A leucine on a helix of the bacterial transcription antitermination protein NusB marks this site, with side chains from the helices and tail of a 63-residue minibinder gathered around it. All structures and binding effects described here are computed predictions, not measurements.

Target sequence: MSSRRWPVRAAPRATRATRRPTRRSRRPTSWPSSPVQRPETKARARALQLLYAWDLSGRPSIETVVARMALAYGPPLLRSADAFDRGADLAAKAIAGLPEFDRRVADAAEHWRLERVGVVERNILRLALAELAEGETPPRVVIDEAVKLAHWFAGAKAPAFVNGVLDAVARESGAL

Starting binder: MAKKKLIEMIESQDDVTDDQKKKAKKSINEAPDKLVKKIYKALKADLPKTKGPFFIDVPYIIN

Modelled complex:
């Protein structure tokens, strides 16, 4: 019990997150009210949204998740297809490396209670690890972008948690 | 007709509310046929295998 990998099976409470409307009604005032976000930042936000829905809906293909979101949210989402295509590619990379990324998170975060980590936070970490593994984006940029996602999509403690875990992962691999 | 098939698929989902069906049908009718066909193909391939809810509330949909 000393080192815990992120649960392979989704926690029942995570699958039931749709019964907790409090997060549905809350909107950060800074997103998307900011001036134009970079295309990469939009793609990361789309990837996180896809991973969130994927994780809570029984982990179908990413193509299915994109299709379901397009149906649920209508034409404005369809007109953002470029950001969703790039986000889907990144989400697919996170899913392809899932066992390894979850293992690296668990190893780097051995002092954290990973079973208490929310669906949003764990998928931010998976996404960031996929970008670190890809090696196309400087590690500090990957971490900063992940922290922004935590700020916009997760609770007040999430940015510090995400920053701490990703800093540890990046140092362990020598990327920082 | 991909639109009709996709609408029938949505209407057959046990966990989809009437409001969700209404929104989905509007989205289908407004979407280009090529996109509807792509959506239908993806959903048909996965439908028998998925066990979770068909639609999920996602924080902050960005245009």

That leucine is NusB Leu71. The binder's second and third helices meet the target between Ser61 and Leu78, and its tail runs on past target Tyr52, Gln49 and Tyr73. Every substitution is in the binder, and each variant is built on and compared with the incumbent, the best design so far.

With Leu43 to Tyr and Phe55 to Val, predicted affinity is severely compromised. Leu43 lies against target Thr64, Ala67 and Arg68, and Phe55 against target Arg68, Leu71 and Ala72. The variant cannot be placed reliably, so crowding by tyrosine and underfilling by valine are only possible explanations.

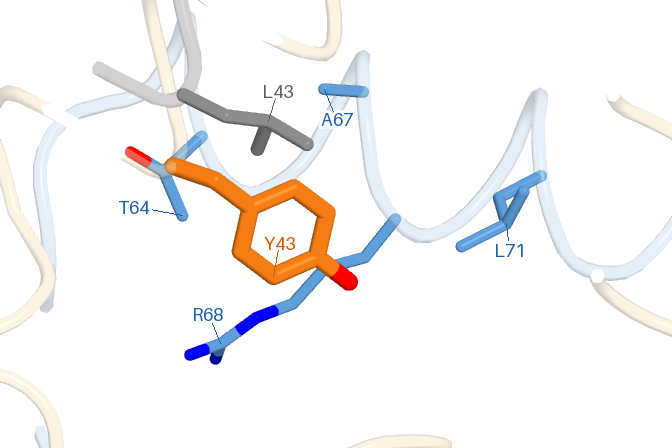
Leu43 to Tyr beside target Thr64, Ala67, Arg68 and Leu71, with the old side chain gray, the new one orange and target residues blue. Throughout, dashed lines are the polar contacts of just the one model drawn; only those that persist from model to model count as bonds in the text.

Leu35 to Ala with Ile56 to His is predicted to be neutral for binding. Alanine gives up the third helix's contact with target Leu78. In the tail, histidine leaves target Tyr52 and Ala53 but hydrogen-bonds to target Ser57 and, through its backbone, Tyr73. Polar gains may offset nonpolar losses, and neither substitution is kept.

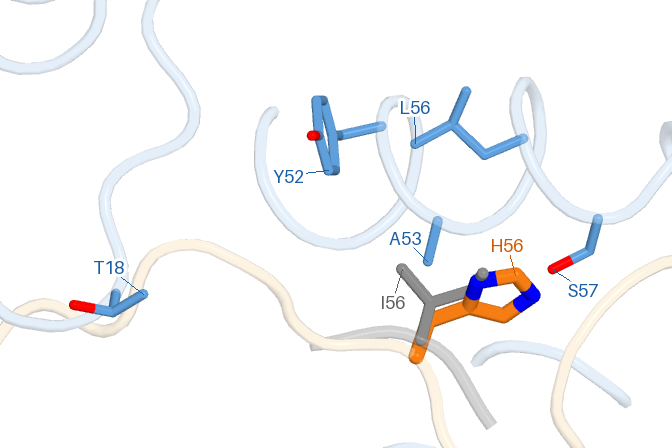
Ile56 to His beside target Tyr52, Ala53, Leu56 and Ser57.

Ala31 to Met seems favorable to modelled binding, and this variant becomes the incumbent. Alanine, in the loop before the third helix, only grazes target Leu78, whereas methionine rests on target Ala70. The longer nonpolar chain probably fills space that alanine leaves open.

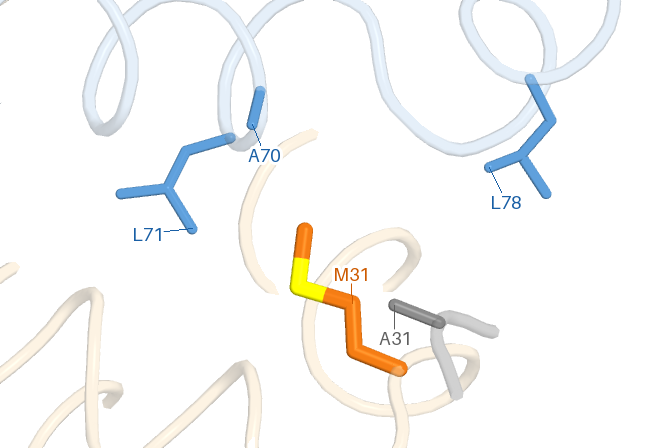
Ala31 to Met beside target Ala70, Leu71 and Leu78.

For Met31 to Phe, computed affinity is essentially unaltered. The ring keeps target Ala70 and adds Gly74, Pro75 and Leu78, while binder Tyr60 loses a hydrogen bond to the backbone of target Trp152. Wider coverage brings no evident net benefit, and methionine stays.

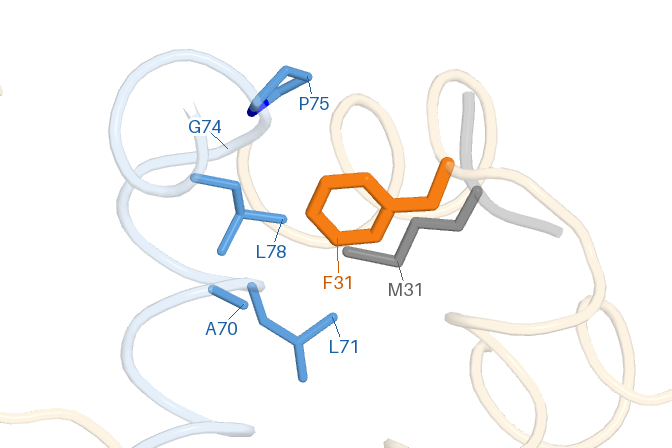
Met31 to Phe beside target Ala70, Gly74, Pro75 and Leu78.

Asp46 to Met with Ile61 to Val is expected to be highly detrimental to binding. On the third helix, aspartate hydrogen-bonds to target Ser61 and Thr64, whereas methionine merely touches that serine. Valine preserves the tail's contact with target Tyr73. The lost polar bonds are the likelier cause, although neither substitution is tested alone.

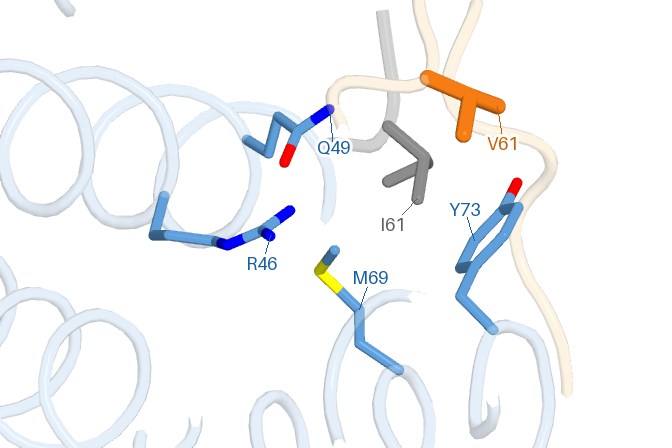
Ile61 to Val beside target Arg46, Gln49, Met69 and Tyr73.

Ala42 to Ile appears favorable to predicted binding and is carried forward. Alanine, on the third helix, touches target Glu63 and makes a backbone hydrogen bond to target Thr64; isoleucine lies against both. Nearby, binder Asp46 trades its bonds to target Ser61 for a salt bridge with target Arg68. Fuller packing and charge pairing may both contribute.

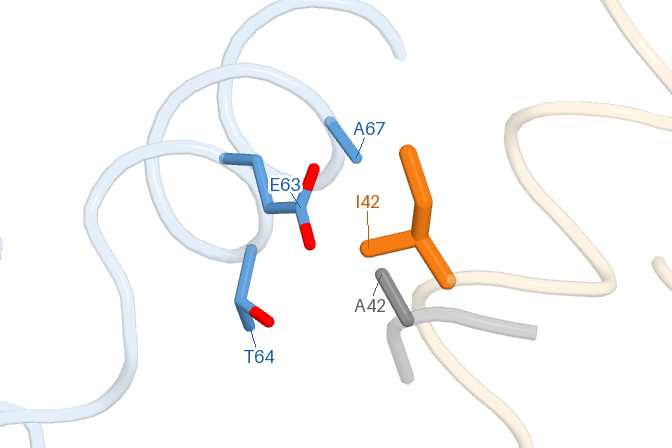
Ala42 to Ile beside target Glu63, Thr64 and Ala67.

With Ile56 to Leu, modelled affinity is compromised. Leucine retains target Tyr52, Ala53 and Leu56 but loses Ser57. Both isoleucine and the earlier histidine reach that serine, suggesting that fit matters here beyond hydrophobicity alone.

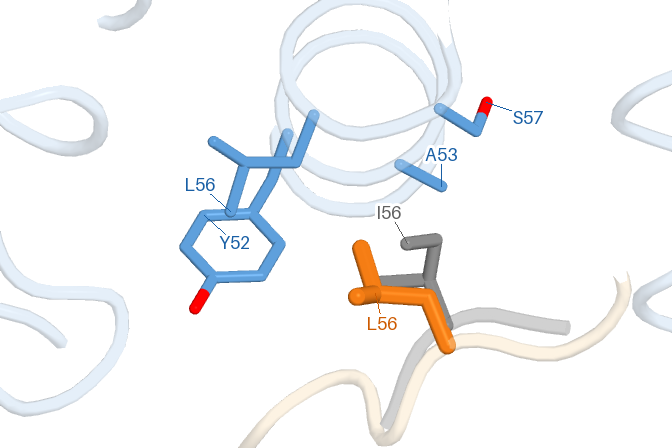
Ile56 to Leu beside target Tyr52, Ala53, Leu56 and Ser57.

Asp57 to Glu is predicted to be neutral for binding and is not adopted. Either acid only brushes target Tyr52 and Tyr73, so a longer side chain of the same charge presumably has little to gain at this tail position.

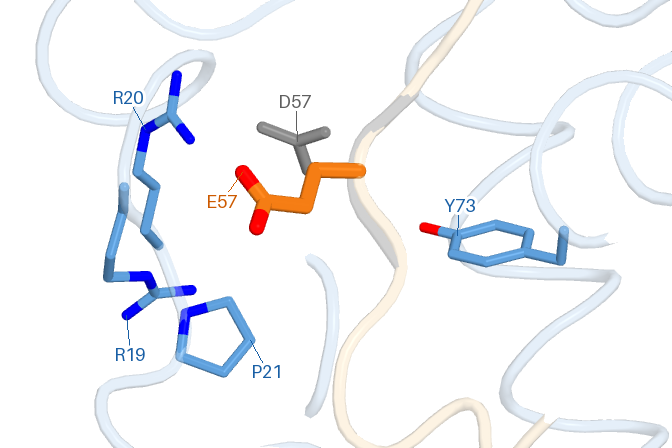
Asp57 to Glu near target Arg19, Arg20, Pro21 and Tyr73, with the old binder laid onto the new pose.

Thr50 to Arg with Tyr60 to Gly seems favorable to computed binding, and both enter the incumbent. Residue 50 moves from target Gly58 and Pro60 to target Arg68, despite the like charge. Glycine gives up tyrosine's contact with target Phe153 but keeps the backbone hydrogen bond to target Gln49. The pose shifts: binder Gly52 bonds backbone to backbone with target Ser57, and binder Ile61 and Asn63 reach target Leu77 and Tyr73, respectively. This reseating of the tail may explain the gain, which cannot be assigned to either substitution.

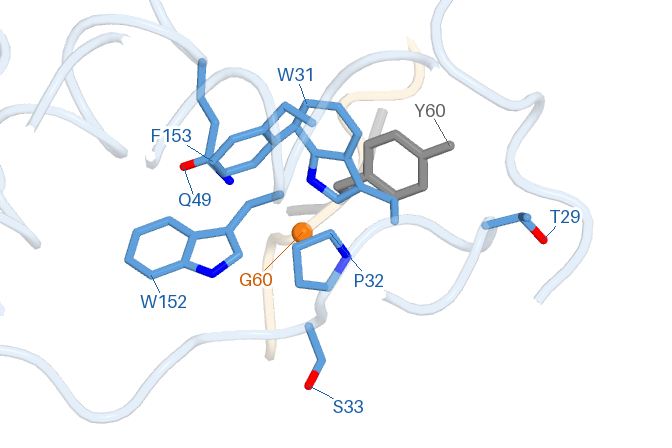
Tyr60 to Gly beside target Trp31, Gln49, Trp152 and Phe153.

For Ile62 to Arg, predicted affinity is about the same. Isoleucine touches target Ser33, while arginine lies along target Pro28 and Trp31. This position near the tail's end apparently accepts quite different chemistries, and isoleucine stays.

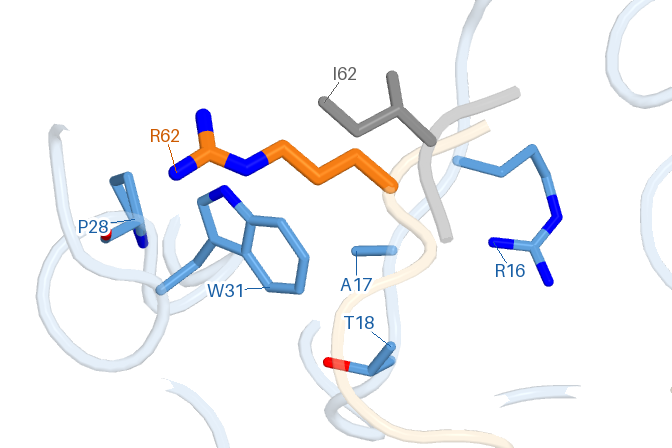
Ile62 to Arg near target Pro28 and Trp31, with the old binder laid onto the new pose.

Leu6 to Arg with Leu35 to Phe is expected to be very damaging to binding. The leucines only skim target Leu71 and Leu78, respectively, and no dependable arrangement emerges for the variant, so contacts do not explain the drop. A charge in the first helix might disturb the binder's own fold.

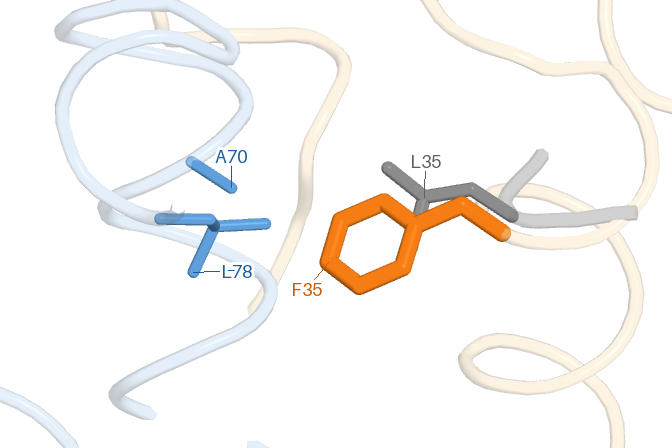
Leu35 to Phe near target Ala70 and Leu78, with the variant laid onto the earlier design's pose.

Arg50 to Leu with Asp57 to Gln appears unfavorable to modelled binding. Leucine still meets target Arg68, without the like charge, and glutamine remains as peripheral as aspartate. However, binder Asp46 exchanges its salt bridge for hydrogen bonds, Gly52 loses its bond to target Ser57, and Met31 slips off target Leu71. These indirect losses may outweigh any relief from repulsion.

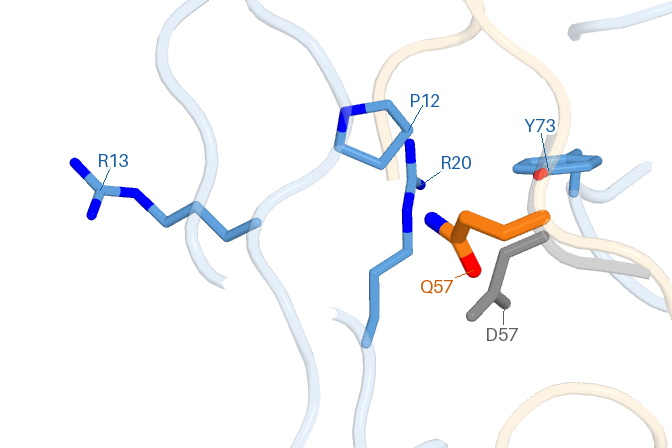
Asp57 to Gln near target Pro12, Arg13, Arg20 and Tyr73, with the old binder laid onto the new pose.

With Gly52 to Leu and Val58 to Leu, computed affinity is badly compromised. Residue 52 still touches target Ser57 but loses the backbone bond. Residue 58 moves from target Gln49 toward Tyr52 and Met69, staying against target Tyr73 without its hydrogen bond. The pose shifts, and binder Pro59 loses its backbone bond to target Gln49. Added bulk plausibly pushes the tail out of register.

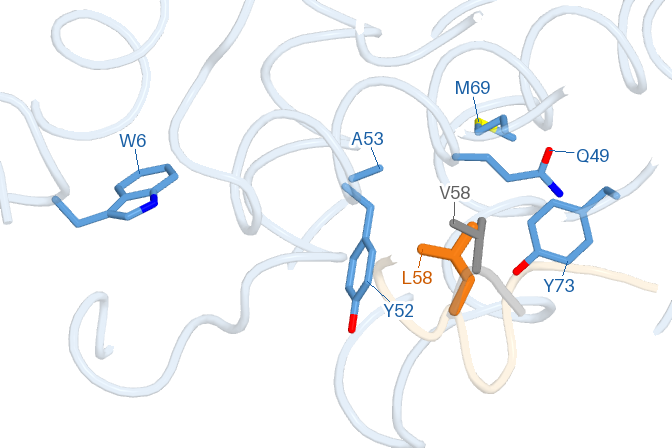
Val58 to Leu beside target Gln49, Tyr52, Met69 and Tyr73.

Leu6 to Arg with Gly52 to Ala is predicted to be strongly detrimental to binding. Its placement is too uncertain to yield contacts. Alanine might hinder the conformation that lets Gly52 bond to target Ser57, but both variants carrying Arg6 fare very poorly, so the arginine could be responsible instead.

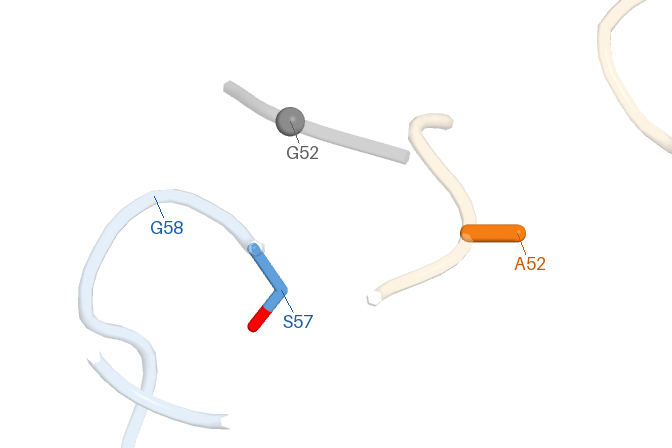
Gly52 to Ala near target Ser57 and Gly58, with the variant laid onto the earlier design's pose.

Ile10 to Met with Ile42 to Asn seems very unfavorable to modelled binding. Ile10, on the first helix, sits against target Leu71, which methionine scarcely reaches. Asparagine likewise largely withdraws from target Glu63 and Thr64. The pose shifts, and binder Ser27 loses its hydrogen bonds to the backbone of target Leu71 and Gly74. Loosened nonpolar packing may unseat the helices.

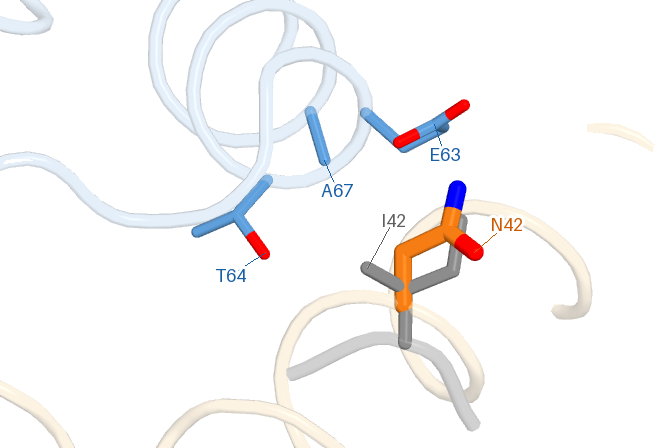
Ile42 to Asn beside target Glu63, Thr64 and Ala67.

For Asn63 to Ser, expected affinity is effectively unaltered. The terminal asparagine leans on target Tyr73 and hydrogen-bonds to its backbone, whereas serine finds no lasting partner. Those contacts appear dispensable, though asparagine stays.

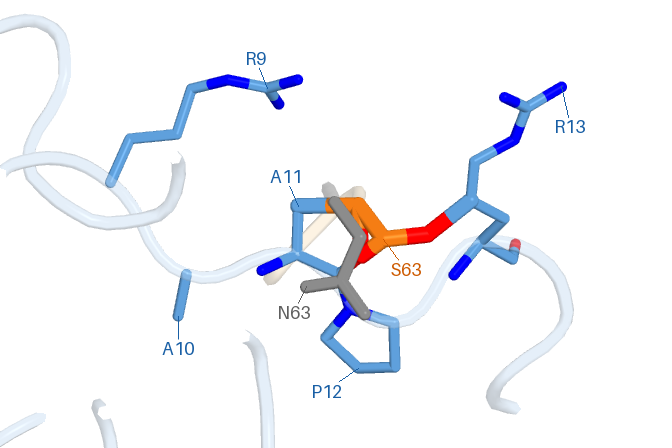
Asn63 to Ser near target Arg9 through Arg13, with the old binder laid onto the new pose.

Phe55 to Val, now alone, is computed to be detrimental to binding. The ring spans target Arg68, Leu71 and Ala72, while valine hardly reaches the alanine. Binder Met31, Pro53 and Val58 also lose contacts, suggesting that the ring helps seat its surroundings.

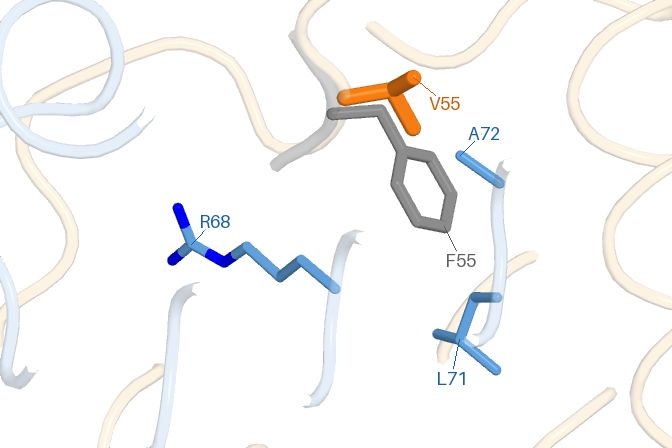
Phe55 to Val beside target Arg68, Leu71 and Ala72.

The best design overall combines Ala31 to Met, Ala42 to Ile, Thr50 to Arg and Tyr60 to Gly. It is predicted to bind far better than the start, with a confidently modelled interface.

Final binder: MAKKKLIEMIESQDDVTDDQKKKAKKSINEMPDKLVKKIYKILKADLPKRKGPFFIDVPGIIN

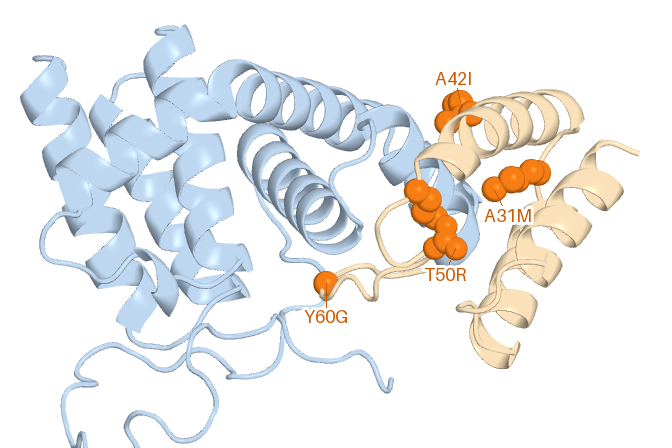
The final complex, with NusB pale blue, the binder pale orange and side chains that differ from the start as orange spheres.

The predictions favor nonpolar cover around NusB Leu71, supplied by binder Ile10, Ile28, Met31, Ile39 and Phe55, with binder Ser27 bonding to the target backbone. Position 31 suits methionine or phenylalanine, and position 55 prefers its ring to valine. Along the third helix, they favor Ile42 against target Glu63 and Thr64, Leu43 against target Ala67, and Asp46 paired with target Arg68. In the tail, they favor isoleucine over leucine at 56, Arg50 together with Gly60, and backbone hydrogen bonds from Gly52, Val58, Pro59 and Gly60 to target Ser57, Tyr73 and Gln49. Binder positions 57, 62 and 63 tolerate the single substitutions tried. On the less certain evidence of paired substitutions, the changes to avoid include arginine at 6, asparagine at 42, tyrosine at 43, methionine at 46, and extra bulk at 52 and 58.